# Nanobody variants against the DVL-3 DIX domain

Target, the DIX domain of human segment polarity protein dishevelled homolog DVL-3: MGETKIIYHLDGQETPYLVKLPLPAERVTLADFKGVLQRPSYKFFFKSMDDDFGVVKEEISDDNAKLPCFNGRVVSWLVSAE

Starting nanobody (VHH), numbered sequentially along the chain: QVQLVESGGGLVQPGGSLRLSCAASGFIFKYNAMTWVRQAPGKGPEWIAVIFPSGGTYRTDSTKGRFTISRDNAKNTLYLQMTSLKPEDTALYYCAKFTPDSLRGGFPYRGPGTQVTVSS

Predicted structure:
């Protein structure tokens, strides 16, 4: 059974938090990540690969979207929403 | 505040079945991952299963596939279907919100539990 590590930074904090979800990386959605955080008022950015620029921070707002994953890890930045 | 109330426990013979329910209020149920945990006399809490907002589930190997977690978001209710019950399944069963602490055995948002007793 797969496990997905999510490494996330709150509001630009240098030291990230780590959470582990007992779900395979290919199945984890934004809704699943939000579902363990108890903090629904953030904008969520994820480490992603752009064909032109390489590694970027991509905003994901669709709760059904699968989270980009590299070597079994999801890397995210949460920014307070107004 | 989070309120979780379990029901459906009782005395059952080995080989029997029970369906546990957990009524949730005080939070938006459908946005939260939810879990079932049991605690047998003299033992620490044992995490059994989790269900995520996507519908994804995970069950520990200890129940060998005999227990199925499910949810009804319209009724704010979490379920545990238990089959082929054994005396070693005797425990207090409670539901909880699944959090990062849950993998370390922490369940700060939990109900009082419902007793399941499996004996002849």
């Amino acid at each position: 059974m797969g496990e997905t590590k999510i490494i996330y930074h709150l509001d630009g904090q240098e030291t990230p938090y780590l959470v582990k979800l007992p779900l395979p990386a290919e199945r984890v959605t934004l809704a699943d990540f939000k579902g363990v955080l108890q903090r629904p008022s953030y904008k969520f950015f994820f480490k992603s690969m752009d064909d032109d620029f390489g590694v970027v921070k991509e905003e994901i707002s669709d709760d059904n979207a699968k989270l980009p994953c590299f070597n079994g890890r999801v890397v995210s930045w949460l920014v307070s929403a107004e | 505040q989070v309120q979780l109330v379990e029901s459906g426990g009782g005395l059952v013979q080995p080989g029997g079945s029970l369906r546990l329910s957990c009524a949730a209020s005080g939070f938006i149920f459908k946005y939260n991952a939810m879990t079932w945990v049991r605690q047998a006399p003299g033992k620490g809490p044992e995490w059994i299963a989790v269900i995520f907002p996507s519908g994804g589930t995970y069950r520990t190997d200890s129940t060998k596939g005999r227990f199925t977690i499910s949810r009804d978001n319209a009724k704010n209710t979490l379920y545990l279907q238990m089959t082929s019950l054994k005396p070693e399944d005797t425990a207090l069963y409670y539901c909880a919100k699944f959090t990062p602490d849950s993998l370390r055995g922490g369940f700060p948002y939990r109900g009082p539990g419902t007793q399941v007793t499996v004996s002849s």

Nothing was assayed; all structures and effects on binding were predicted by a model.

## Step 1: V50→F

After V50→F, the binder showed a predicted loss in affinity relative to the starting design. V50, in CDR2, had only grazed target P22, and the phenylalanine variant could not be placed reliably. There may have been too little room for an aromatic ring, and valine stayed.

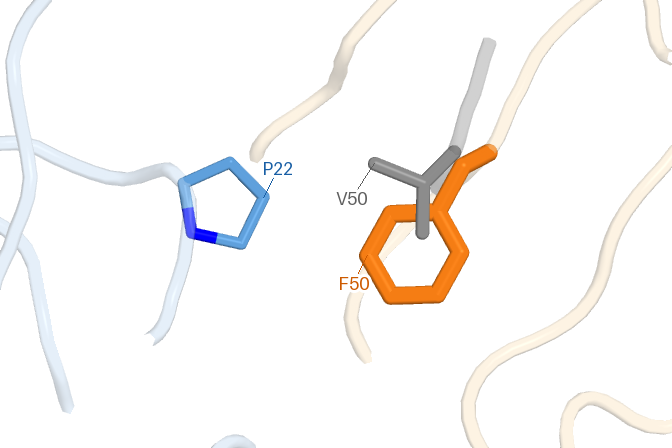
V50→F beside target P22, with the old side chain in gray, the new one in orange and the target in blue. In every panel, a dashed line is a polar contact in that particular model; a bond that most other predictions lack is treated as absent in the text.

## Step 2: F52→Y/Y58→I

Relative to the starting design, F52→Y/Y58→I was predicted to bind worse. In CDR2, F52 had rested against target L21, P22, L23 and D32, and Y58 against target M1 and P22. The variant's contacts were uncertain. Either a hydroxyl in a largely nonpolar patch or the loss of the ring at 58 could have been responsible, and neither change was kept.

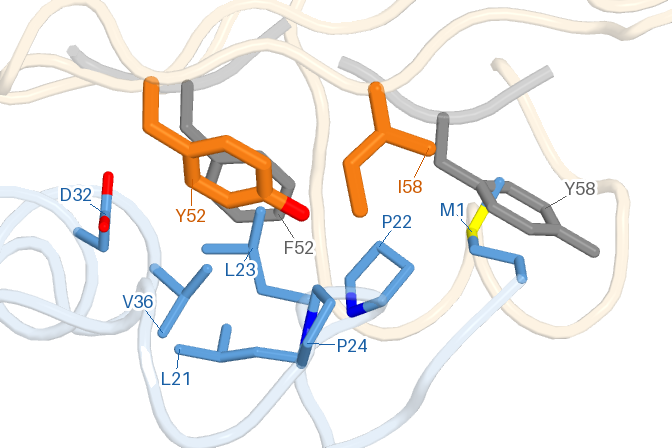
F52→Y/Y58→I among target M1, L21, P22, L23, D32 and V36.

## Step 3: N32→S/A33→M

The computed effect of N32→S/A33→M was unfavorable for binding. In CDR1, N32 had hydrogen-bonded to target Q38, and the backbone of A33 to that of target G35. No dependable pose emerged. Methionine might have crowded the close approach of the backbones, though its effect could not be separated from serine's. The starting design stood.

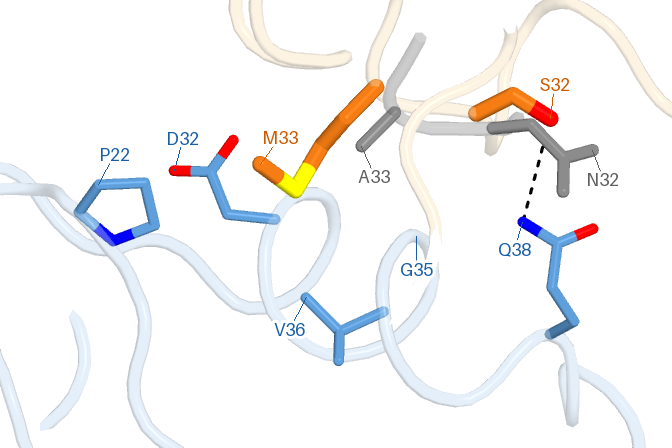
N32→S/A33→M near target P22, D32, G35, V36 and Q38.

## Step 4: Y31→R/Y58→W

In modelled binding, Y31→R/Y58→W made the binder superior to the starting design. Position 31 in CDR1 stayed peripheral, trading light contact with target K34 and G35 for light contact with G35 and Q38. W58 covered target M1 and P22 as tyrosine had, perhaps more fully with its broader ring.

In CDR3, F98 gained contact with target V36, and L103 replaced P100 against target V19. This step alone could not divide the credit, and both changes were carried forward.

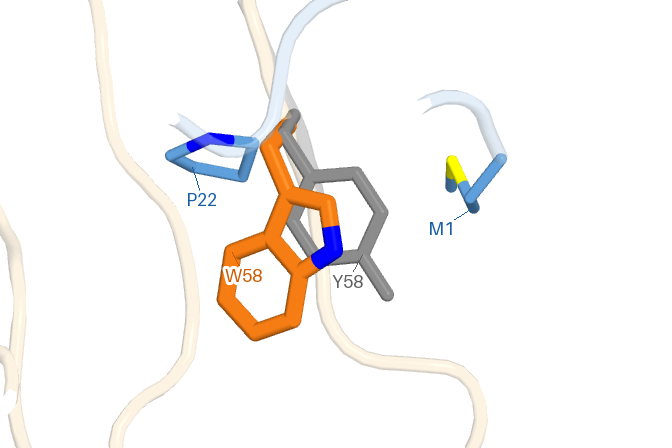
Y58→W beside target M1 and P22.

## Step 5: G56→R

After G56→R, predicted affinity fell far below that of the best design so far. G56, in CDR2, had just brushed target L23, and the arginine variant had no trustworthy placement. A long, charged side chain presumably fitted poorly beside that leucine.

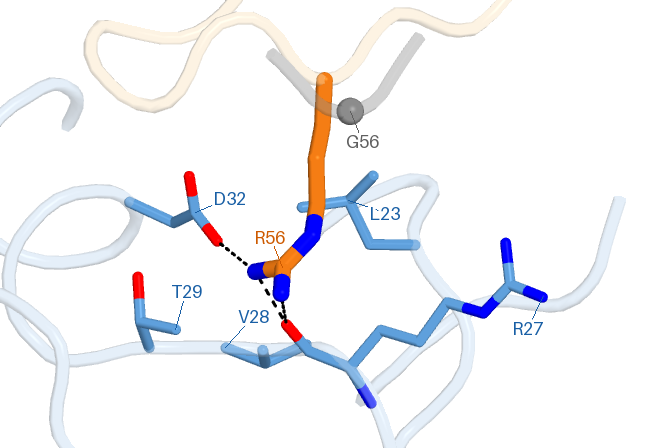
G56→R near target L23, R27, V28, T29 and D32.

## Step 6: G56→K

Relative to the best design so far, G56→K was expected to bind far worse. Glycine's light contact with target L23 again gave way to an unresolved complex. Lysine shares arginine's length and positive charge, so crowding or repulsion from nearby target R27 could have explained both results. Neither was kept.

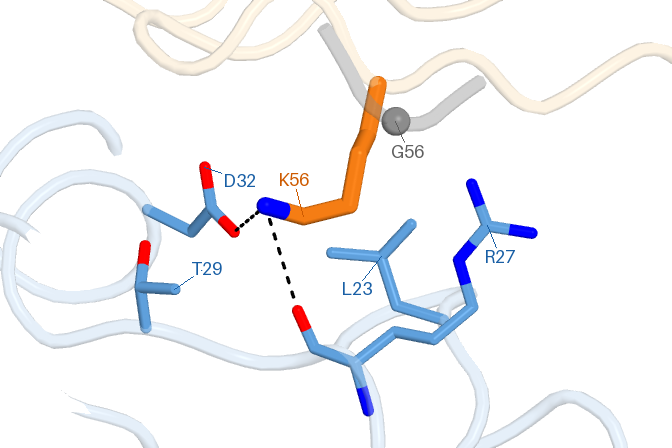
G56→K near target L23, R27, T29 and D32.

## Step 7: S54→G/L103→I

The predicted effect of S54→G/L103→I was strongly unfavorable for binding. S54, in CDR2, had hydrogen-bonded to target D32 through both backbone and side chain, while binder L103 had lain against target V19 and K20. The new contacts could not be established. Glycine removed a hydroxyl well suited to a carboxylate, a plausible cause, but the differently branched isoleucine may also have contributed. The pair was dropped.

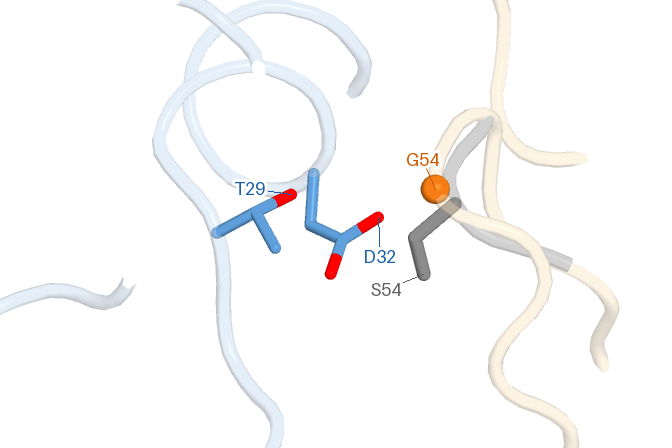
S54→G beside target T29 and D32.

## Step 8: R31→N

In terms of computed binding, R31→N left the binder on par with the best design so far. Arginine had skimmed target G35 and Q38, whereas N31 formed a backbone hydrogen bond to Q38. That bond brought no evident advantage, and R31 was retained.

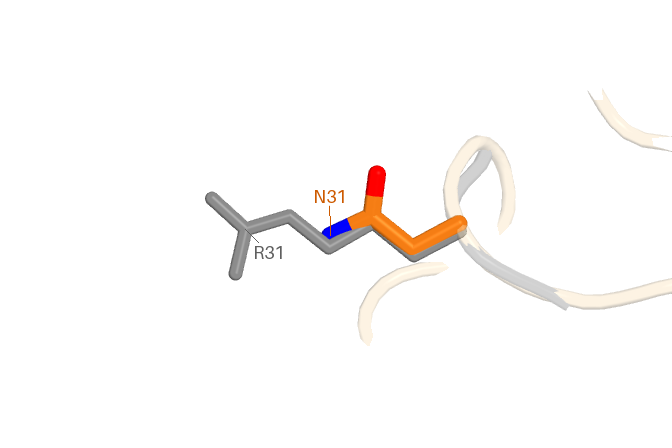
R31→N, with no target residue close enough to be drawn.

## Step 9: G56→S

After G56→S, the binder showed a predicted gain in affinity over the best design so far. Serine settled against target L23, which glycine had hardly reached. Read alongside the arginine and lysine variants, this suggested a small space that a short, uncharged side chain could fill. S56 was carried forward.

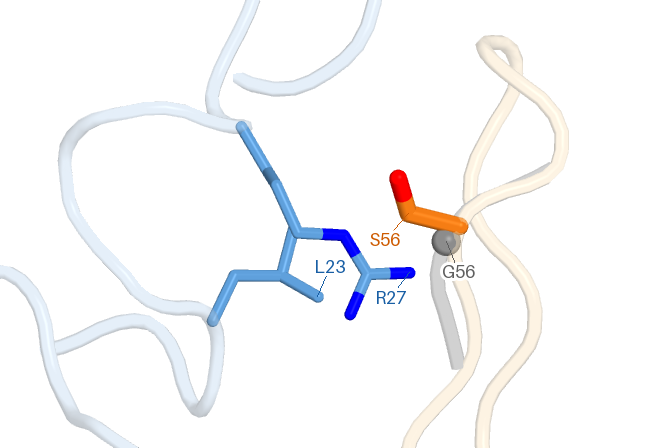
G56→S beside target L23 and R27.

## Step 10: A33→D/P53→A

Compared with the best design so far, A33→D/P53→A was modelled as binding far worse. Binder A33 had made the backbone bond to target G35, and P53 in CDR2 had sat against target A31, D32 and G35. The variant's position was uncertain. Burying a charge against this helix, losing proline's rigid ring, or both might have unsettled the fit. Both changes were discarded.

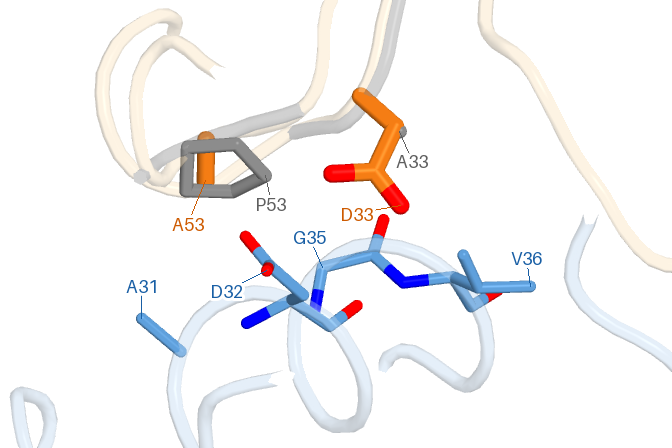
A33→D/P53→A laid onto the earlier design's pose, with target A31, D32, G35 and V36.

## Step 11: F98→Q

For F98→Q, the computed effect on binding was neutral. Phenylalanine's nonpolar contacts with target P22 and V36 were replaced by a backbone hydrogen bond to target Q38, and binder P53 lost contact with target D32. The gain and losses may have offset each other. F98 stayed.

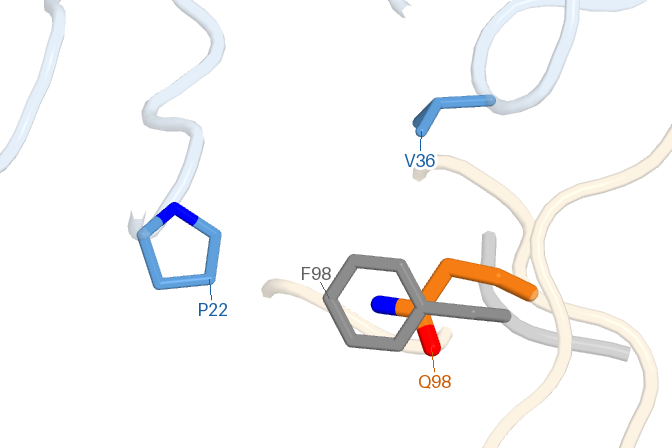
F98→Q beside target P22 and V36.

## Step 12: L103→W

In predicted binding, L103→W put the binder level with the best design so far. Leucine had contacted target V19 and K20; tryptophan lay against K20 and L21 and hydrogen-bonded to the K20 backbone. Binder P100 also regained target V19. These added contacts with the target strand yielded no apparent benefit, so the change was not kept.

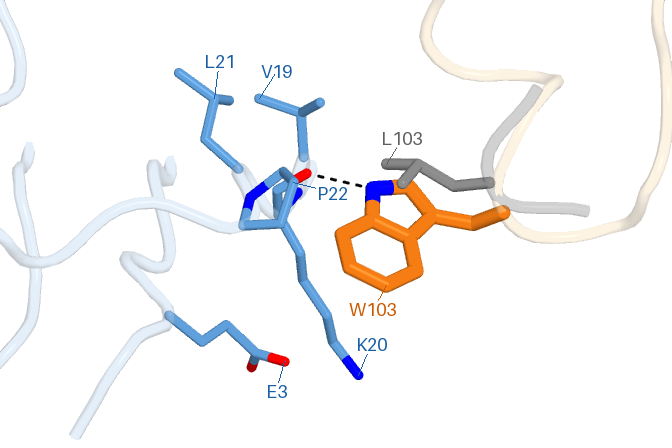
L103→W near target E3, V19, K20, L21 and P22.

## Step 13: L103→D

After L103→D, computed affinity rose above that of the best design so far. Aspartate gave up leucine's contacts with target V19 and K20 without finding a lasting partner, and binder N32 lost its hydrogen bond to target Q38. The contacts did not explain the gain. D103 was carried forward.

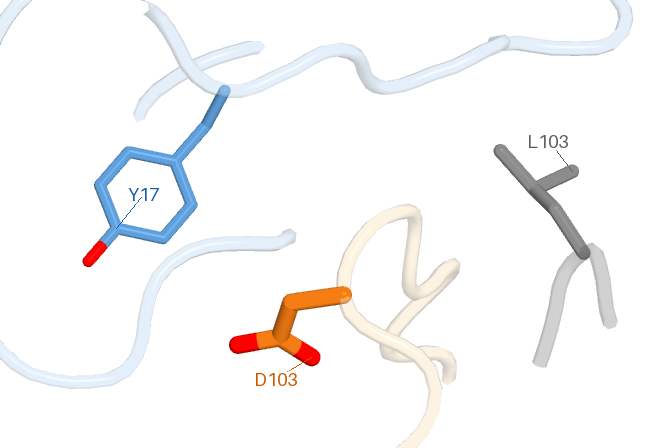
L103→D near target Y17, with the old binder laid onto the new pose.

## Step 14: F52→E/Y109→I

Relative to the best design so far, F52→E/Y109→I was predicted to bind far worse. F52 had nestled among target L21, P22, L23, D32 and V36, whereas Y109 in CDR3 had only grazed target Q38. No reliable complex was obtained. Putting a negative charge among nonpolar residues and beside an aspartate seemed the likelier cause, although neither change was tried alone. Both were dropped.

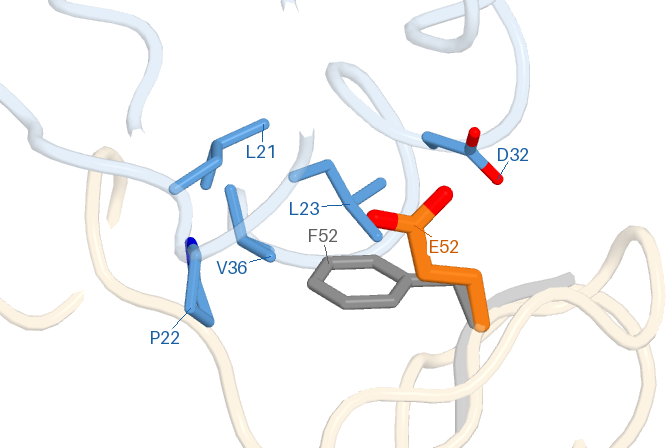
F52→E laid onto the earlier design's pose, with target L21, P22, L23, D32 and V36.

## Step 15: R31→N

The modelled effect of R31→N, now alongside S56 and D103, was neutral for binding. Arginine had lightly touched target K34 and G35, and asparagine brushed only G35. As in step 8, this peripheral position seemed to accept either residue, and R31 remained.

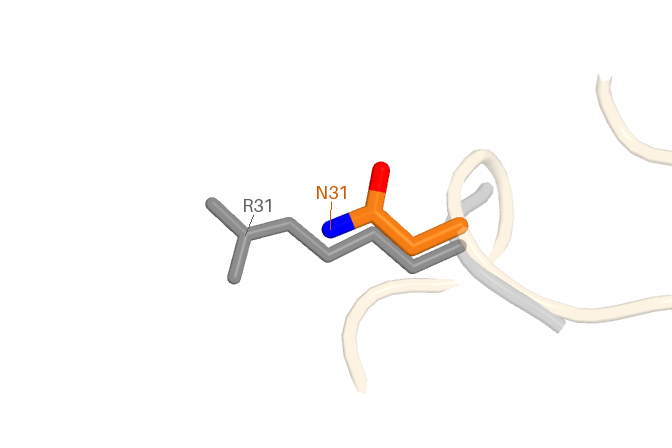
R31→N, with no target residue near enough to appear.

## Step 16: A33→S/P100→F

In expected binding, A33→S/P100→F made the binder inferior to the best design so far. S33 kept the backbone bond to target G35 and added a side-chain bond to it. Where P100 had contacted target V36, phenylalanine reached V19, K20 and V36 and formed a backbone bond with V36. Binder T99 also gained hydrogen bonds to target V36 and Q38.

The richer contacts did not account for the loss, although removing proline may have loosened CDR3. The pair was not kept.

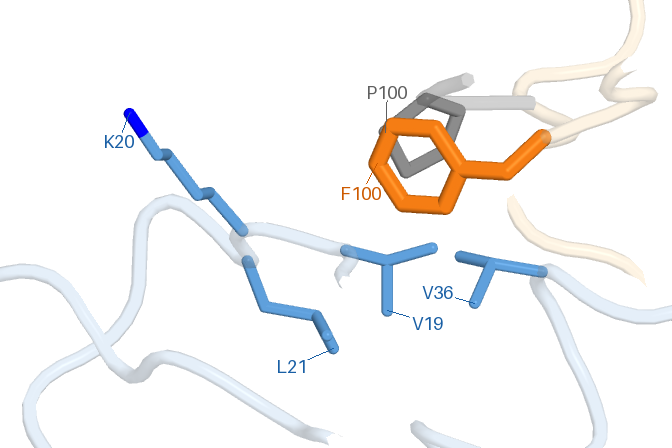
P100→F near target V19, K20, L21 and V36.

## Step 17: W58→Y

After W58→Y, the binder showed a large predicted loss in affinity relative to the best design so far. Tryptophan had rested on target P22; tyrosine contacted both M1 and P22, and binder framework residue W47 also reached P22. The contacts alone did not explain the drop, but the larger indole ring may have covered the proline better. This reversal isolated the value of W58 in this background, and it was retained.

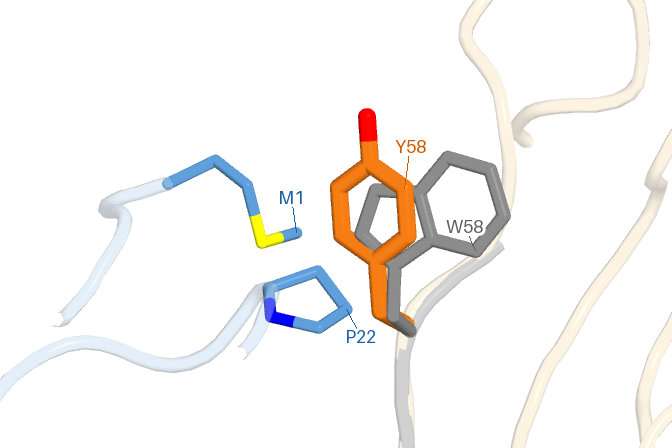
W58→Y beside target M1 and P22.

## The final design

The best design overall came from step 13 and carried Y31→R/G56→S/Y58→W/L103→D. It was predicted to bind far better than the starting design, and its interface was modelled with moderate confidence.

Final sequence: QVQLVESGGGLVQPGGSLRLSCAASGFIFKRNAMTWVRQAPGKGPEWIAVIFPSGSTWRTDSTKGRFTISRDNAKNTLYLQMTSLKPEDTALYYCAKFTPDSDRGGFPYRGPGTQVTVSS

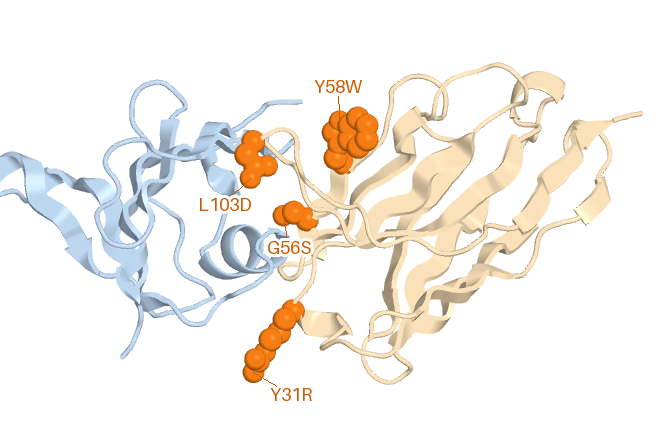
The whole final complex, with the target in pale blue, the binder in pale orange and side chains that differ from the start as orange spheres.

## What this target wants from a binder

The predictions favored an interface carried mainly by CDR2: phenylalanine at 52 against target L21, P22, L23, D32 and V36, tryptophan at 58 over target P22, and a small serine at 56 beside target L23. The target helix was met by binder S54 bonding to D32, P53 lying against A31 and G35, and the A33 backbone bonding to G35. Support for binder positions 33, 52, 53 and 54 was less direct, since they were changed only in pairs.

In CDR3, F98 and P100 covered target V36, though glutamine served about equally at 98. Aspartate was preferred at 103 despite having no stable contact. In CDR1, position 31 accepted arginine or asparagine.

The predictions disfavored phenylalanine at 50, long positive side chains at 56 and tyrosine at 58, along with paired changes that made 52 more polar or replaced alanine at 33. Additional contacts alone were no dependable sign of better predicted binding.